# Designing a minibinder against deoxycytidylate deaminase

The target is deoxycytidylate deaminase from Nitzschia inconspicua.

Target sequence: MSTDQTTGVVIDTANQRAPLTATPDQLMQMLKTIEKDILPKTEIEVANGNKVFGAGILDKDFQCIFADTNTETTCPIFHGEVKTIFAWSQQTPAKDRGPIAQSSIFLSTHEPCCIPHDIATMHELWGVNSYRKQTKYMSTGCIMDMIAALPEGDTKKELLDLQNKLLEDYDKLANKYHSEKAANENNSLVLG

Starting binder: GFFDILFKLFDDKKRFNELDELYKRGASREEIREFFKEFFKEKGIDLKKLDEFLRNFFRMMSQ

This is the structural model for those sequences.
């Protein structure tokens, strides 16, 4: 174990994975996955009354191999991340799930849910605005922080433009979800 | 681990549907615990792992 010289707190760095980094191309691929593979499914499911949370599974080259979104209206267990892992597992033979998960990246459109950090199927977790710390089983990355840290220039501008467009798209969907929830509550006159 | 147990549940359509029905009926956390206790026994999963599994499961469900 090592000791943090600035605080004196004992930190077990031998058991924590390194934080994730990403190249500009990898950041673009993650945003494109959100735009092309996750968001369209969320648009459909928000129209069905579901929350905006979605997720994707990417291979080691940051190519999307599966994407899904919250469908709690059909099954209360189907939060966005859980639904994605469930649906992927149901089309993936059991013997292949471990090897694929170990080489795959999990991508959440929002702050990742409270998946247990010490036991994860996928060892790399990205989120647009994730503040989750690394564990001995999982490395995490925050897309917004990585983009913000890029040097000023055309590459950063292109990433920010797409990130901001996606944030606006998700704000509109969240507003639609909340507006329809409020309307349904007003139209439900039977209480208790 | 946690996901290993979840995959066992996901692969058991009958048990998954039972859990789904419990949630749709508004079952208490105690009822959900009993479901998983019987599930662990059936699948041969060490019952000492039940409390940690449920803590993670309920945390996941509270999002």
């Amino acid at each position: 174990m090592s000791t943090d010289q600035t605080t004196g707190v004992v930190i077990d760095t031998a058991n924590q994975r390194a934080p994730l980094t990403a190249t500009p191309d990898q950041l673009m691929q993650m945003l494109k996955t959100i735009e092309k593979d996750i968001l369209p499914k969320t648009e459909i499911e928000v129209a069905n009354g579901n929350k905006v949370f979605g997720a994707g599974i990417l291979d080691k080259d940051f190519q999307c191999i599966f994407a899904d979104t919250n469908t709690e209206t059909t099954c209360p267990i189907f939060h966005g991340e859980v639904k994605t892992i469930f649906a992927w597992s149901q089309q993936t033979p059991a013997k292949d799930r471990g090897p694929i998960a170990q080489s795959s990246i999990f991508l959440s459109t929002h702050e990742p849910c409270c998946i247990p950090h010490d036991i994860a199927t996928m060892h790399e977790l990205w989120g647009v605005n994730s503040y989750r710390k690394q564990t001995k089983y999982m490395s995490t990355g925050c897309i917004m922080d990585m983009i913000a840290a890029l040097p000023e220039g055309d590459t950063k501008k292109e990433l920010l433009d797409l990130q901001n467009k996606l944030l606006e798209d998700y704000d509109k969907l969240a507003n639609k979800y909340h507006s329809e929830k409020a309307a349904n509550e007003n139209n439900s006159l039977v209480l208790g | 681990g946690f996901f290993d147990i979840l995959f066992k549940l996901f692969d058991d359509k009958k048990r998954f549907n039972e859990l789904d029905e419990l949630y749709k009926r508004g079952a208490s956390r105690e009822e959900i615990r009993e479901f998983f206790k019987e599930f662990f026994k059936e699948k041969g999963i060490d019952l000492k792992k039940l409390d940690e599994f449920l803590r993670n499961f309920f945390r996941m469900m509270s999002q």

Nothing here was measured in a laboratory: all structures and binding effects are computed predictions.

## Helix 1 and the target's helical surface

How would you describe the predicted impact of the binder mutations F7L and R59Y? Negative. Phe7 rests on target Ile85, Ser89 and Arg97, whereas the shorter leucine only grazes the latter two. Tyr59 in helix 4 adds target Cys113 to arginine's contact with Cys114. The binder shifts, and Phe10 and Asp11 lose their hydrogen bonds to target Gln90, which may contribute.

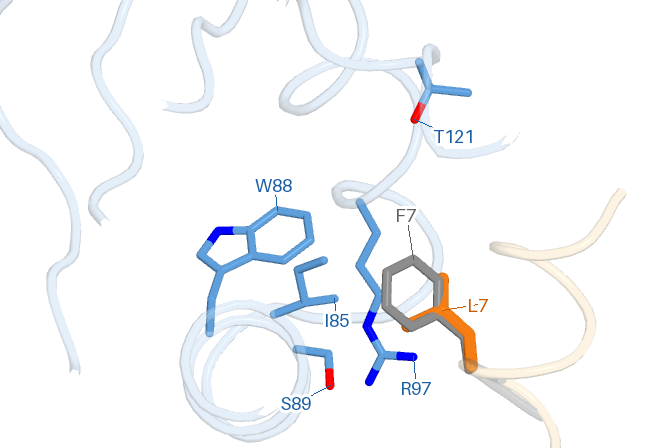
F7L near target Ile85, Ser89 and Arg97, with the old side chain gray, the new one orange and target residues blue. In every panel, a dashed line is a polar contact in that particular model; only those that persist from model to model count as bonds in the text.

Do F10L and D11E make the binder less effective? Yes, far less, by prediction. Phe10 lies against target Phe86, while Asp11 hydrogen-bonds to Gln90 and forms a salt bridge with Arg97. The variant cannot be placed reliably, so its contacts are unknown.

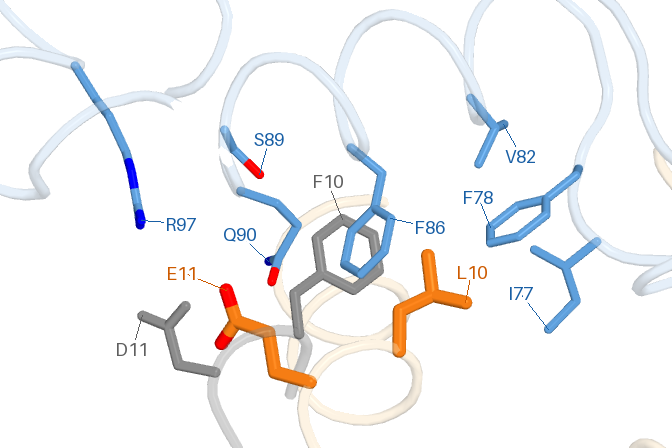
F10L and D11E near target Phe86, Gln90 and Arg97.

## Helices 2 and 4 and the loop around target Ile77

Suppose D20A and E52D were present: would the binder be poorer? No, it is predicted to be far better, and it becomes the incumbent, the design to beat. Asp20 in helix 2 sits against target Cys75; in the shifted pose, alanine meets Ile77. Glu52 in helix 4 lies near the like-charged target Asp118, while the shorter Asp52 has no lasting contact. Removing charge from a nonpolar patch and easing repulsion could both help.

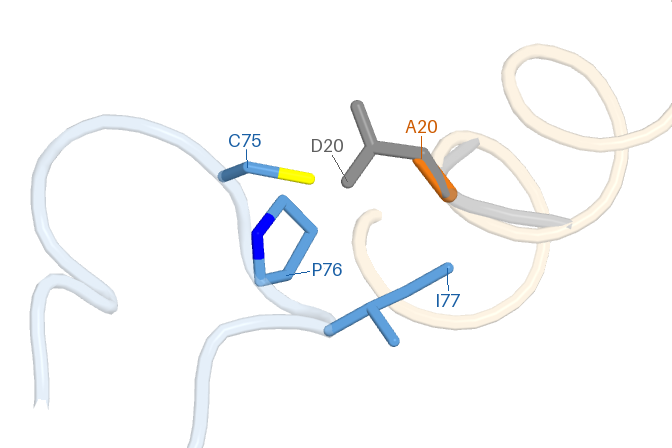
D20A near target Cys75, Pro76 and Ile77, with the old binder laid onto the new pose.

Should we expect F10I and A20K to boost binding? No, expect a steep decline. Phe10 now spans target Val82, Ile85 and Phe86, but isoleucine reaches only Phe86. Lys20 trades target Ile77 for Cys75, and Asp11 loses its hydrogen bond to target Gln90. Thinner packing and the return of charge at position 20 are both plausible causes.

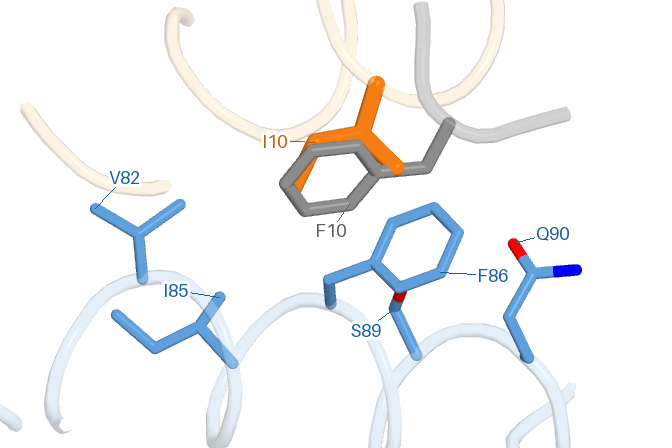
F10I near target Val82, Ile85 and Phe86.

What happens to binding in the M60K, M61F variant? It is predicted to fall sharply. Met60 nestles against target Val82, Ile85 and Leu125; lysine instead lands beside Arg132, where the positive charges probably repel. Phe61 touches target Val82 but gives up methionine's packing on Ile77 and His79, along with the backbone hydrogen bond to His79.

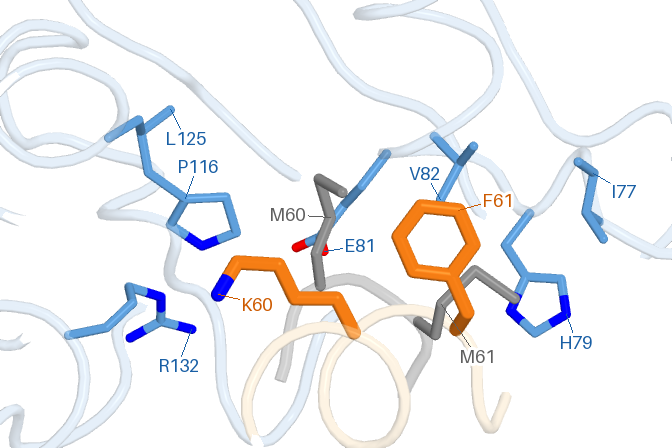
M60K and M61F near target Ile77, His79, Val82 and Arg132.

What impact would A20L and R55Q have? A strongly negative one, according to the prediction. Leu20 leans on target Cys75 and Pro76 instead of Ile77, while binder Phe16 loses Cys75 and Leu19 loses Ile77. Position 55 makes no lasting contact either way. Even uncharged bulk at position 20 may therefore disturb its neighbours.

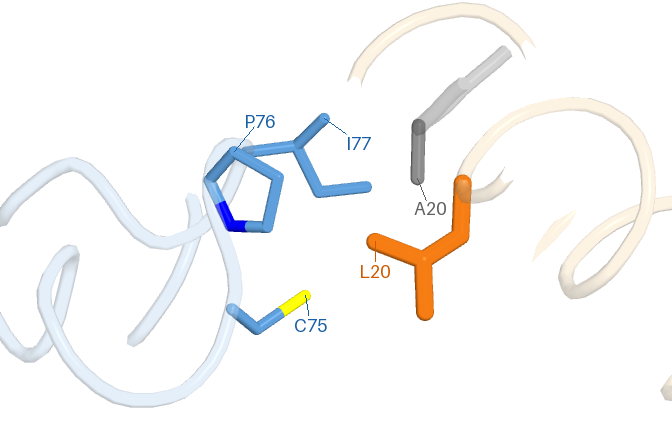
A20L near target Cys75, Pro76 and Ile77.

Do F7L and Y23V leave the binder less effective? Yes, predicted binding weakens. Phe7 covers target Ile85, Trp88, Ser89 and Arg97, and leucine retains only Arg97. Val23 adds target Ile77 to tyrosine's contact with Pro76, apparently without compensating. Both trials with Leu7 lose, although each carries another mutation.

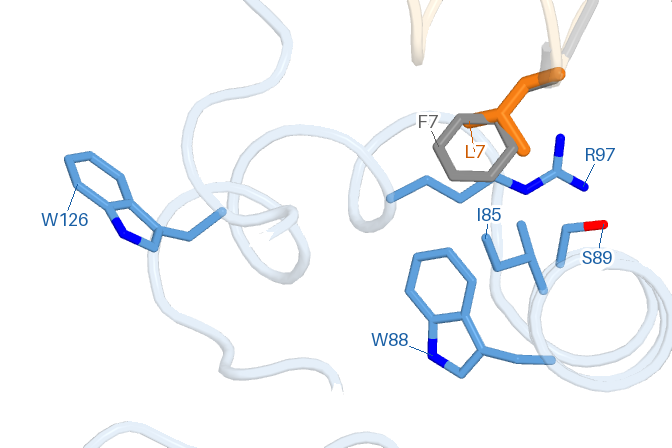
F7L near target Ile85, Trp88, Ser89 and Arg97.

With L19D and R55Y, would this be a poorer binder? Yes, it is predicted to be much poorer. Asp19 touches target Ile77 just as leucine does, and position 55 stays out of steady contact. The likely cost is chemical: a carboxylate pressed against isoleucine sheds water without gaining a polar partner.

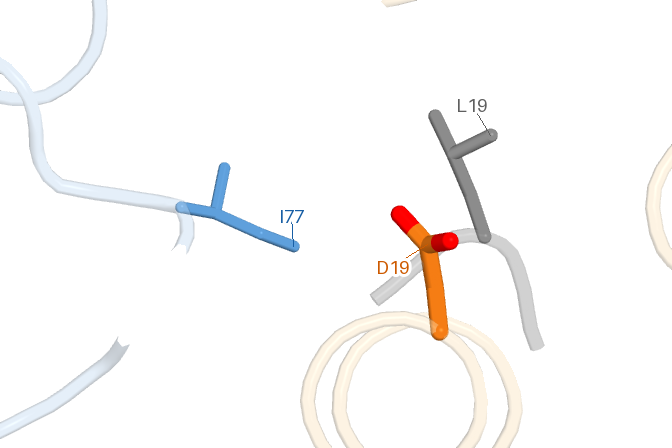
L19D beside target Ile77.

Should M61F and Q63N improve binding? No, expect a decline. Phe61 contacts target Ile77 and Val82 but loses Met61's packing and backbone hydrogen bond at His79. The terminal Gln63 touches target Phe53, whereas asparagine bonds to His79 through its backbone. Ala20 also slips off target Ile77, so the rearrangement may cost more than it returns.

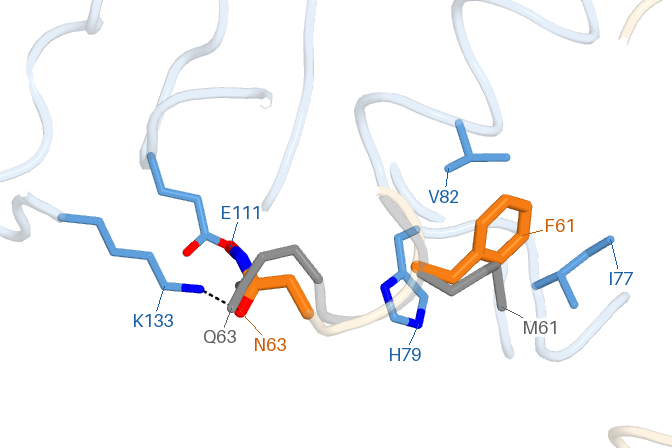
Q63N and M61F near target Ile77, His79 and Val82, with the old binder laid onto the new pose.

## Phe10 and the edges of the interface

Where does binding go with F10W and R59V? Far down, in the prediction. Tryptophan keeps Phe10's contacts with target Val82, Ile85 and Phe86. Val59 meets target Cys114, whereas arginine only brushes Glu81, Pro112 and Thr140. Binder Phe16 loses target Cys75 and Ala20 loses Ile77, perhaps because the larger ring nudges helix 2.

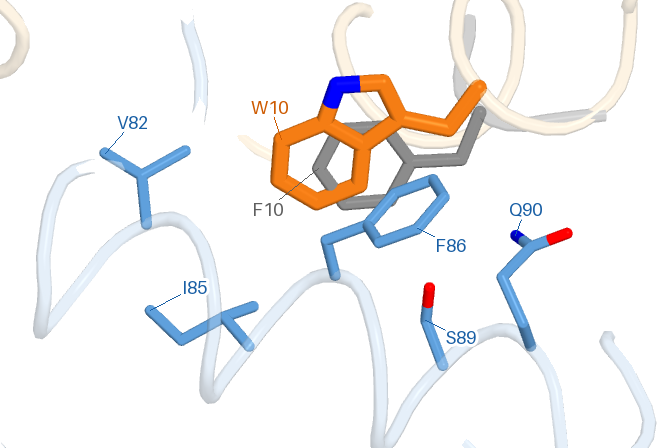
F10W near target Val82, Ile85 and Phe86.

How would you describe the effect of K24F and R59V? The predicted effect is negative. Position 24 in helix 2 skims target Pro76 as either residue, and Val59 lacks even arginine's faint contacts. Binder Tyr23 and Gln63 actually gain packing, so the contacts do not explain this loss well.

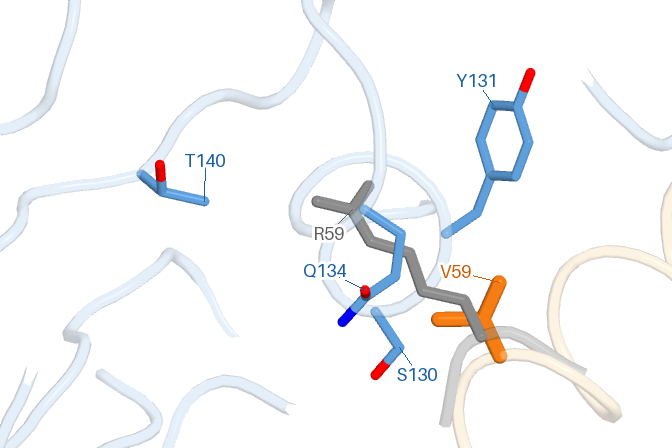
R59V near target Tyr131, Gln134 and Thr140.

Do L9F and N56G render the binder less effective? No, it is predicted to be more effective, and both mutations pass into the incumbent. Position 9 in helix 1 has no lasting target contact before or after. Neither has Asn56 in helix 4, and glycine only grazes target Ile119. The pose shifts and Gln63 gains target Glu81, but the cause of the improvement is unclear.

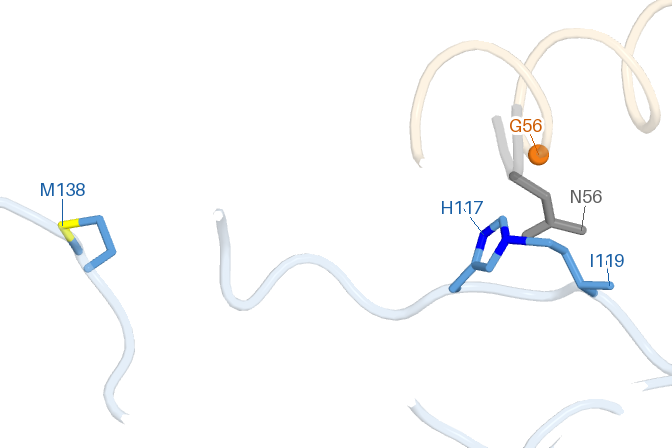
N56G near target His117, Ile119 and Met138.

## Helix 1 and its neighbours

Suppose the binder carried F3N and D11I: would it be poorer? Yes, far poorer by prediction, with no dependable pose. Phe3 only brushes target Ile85, but Asp11 engages Gln90 and Arg97 through polar bonds that an isoleucine side chain cannot make. Both trials altering Asp11 leave the pose uncertain, suggesting an anchor, though neither isolates it.

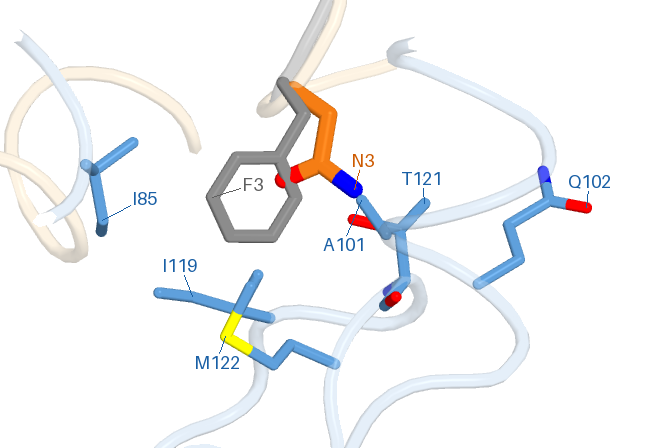
F3N near target Ile85, Ala101 and Thr121, with the variant laid onto the earlier design's pose.

Should we expect a boost from F10M and M61Q? No, expect a large drop. Met10 keeps target Ile85 and Phe86 but loses Val82. Gln61 preserves Met61's contacts with target His79 and Val82, while replacing its packing on Ile77 with a hydrogen bond to that residue's backbone. The new bond may not repay the lost nonpolar contact.

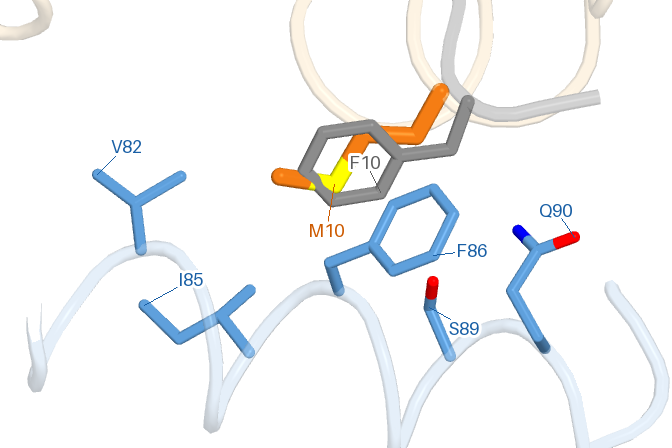
F10M near target Val82, Ile85 and Phe86.

What happens to binding with F10L and K24Q? It is predicted to go down. Leu10 also lets go of target Val82, and Asp11 loses its bond to Gln90. Gln24 skims target Pro76 much as lysine does. With smaller and larger replacements all appearing in losing variants, phenylalanine seems to have the shape that position 10 needs.

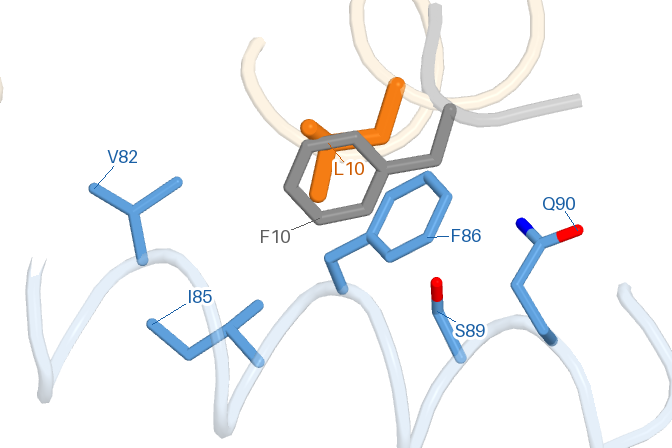
F10L near target Val82, Ile85 and Phe86.

What is the impact of F7M and K49Q? Positive, by prediction, and this variant becomes the incumbent. Met7 gives up Phe7's contacts with target Ile85 and Trp88 but holds Ser89 and Arg97. Position 49 in helix 4 has no steady contact either way. In the shifted pose, Phe3 gains target Trp88 and Arg97. Flexible methionine may make room for that ring while reaching further than leucine, though K49Q could also contribute.

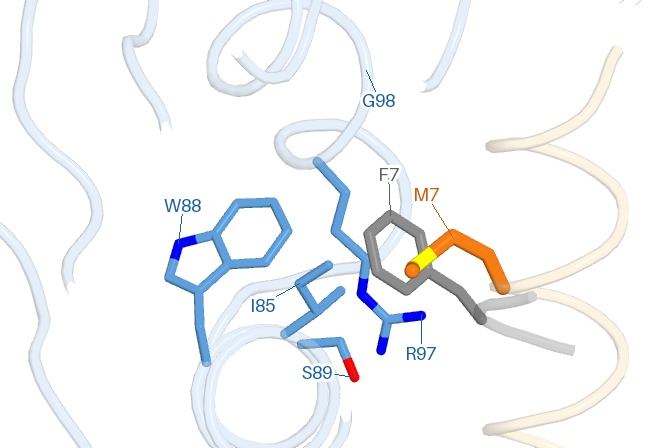
F7M near target Trp88, Ser89 and Arg97.

## The whole interface

The best design carries F7M, L9F, D20A, K49Q, E52D and N56G. It is predicted to bind far better than the starting binder, with a confidently modelled interface.

Final binder: GFFDILMKFFDDKKRFNELAELYKRGASREEIREFFKEFFKEKGIDLKQLDDFLRGFFRMMSQ

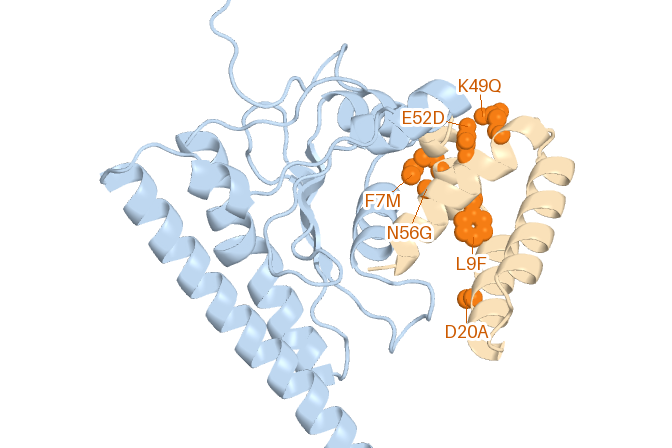
The final complex, with the target pale blue, the binder pale orange and side chains that differ from the start as orange spheres.

What does this target want? Because mutations came in pairs, single-position preferences are inferences. On helix 1, the predictions favor phenylalanine at position 10 against target Val82, Ile85 and Phe86, and aspartate at 11 facing Gln90 and Arg97. They also favor Met7 alongside an aromatic Phe3, which settles among target Trp88, Arg97 and Trp126.

Along target residues 75 to 79, the predictions favor nonpolar packing from binder Phe16, Leu19 and Tyr23, with a small alanine at 20. On helix 4, they favor methionines at 60 and 61, which together cover target Ile77, His79, Glu81 and Val82 and leave the backbone bond to His79 intact.

They disfavor charge at binder positions 19, 20 and 60, bulk at 20, leucine at 7, phenylalanine or glutamine at 61, and the tested replacements for Phe10 and Asp11. A longer acidic side chain at 52, within reach of target Asp118, also looks worth avoiding.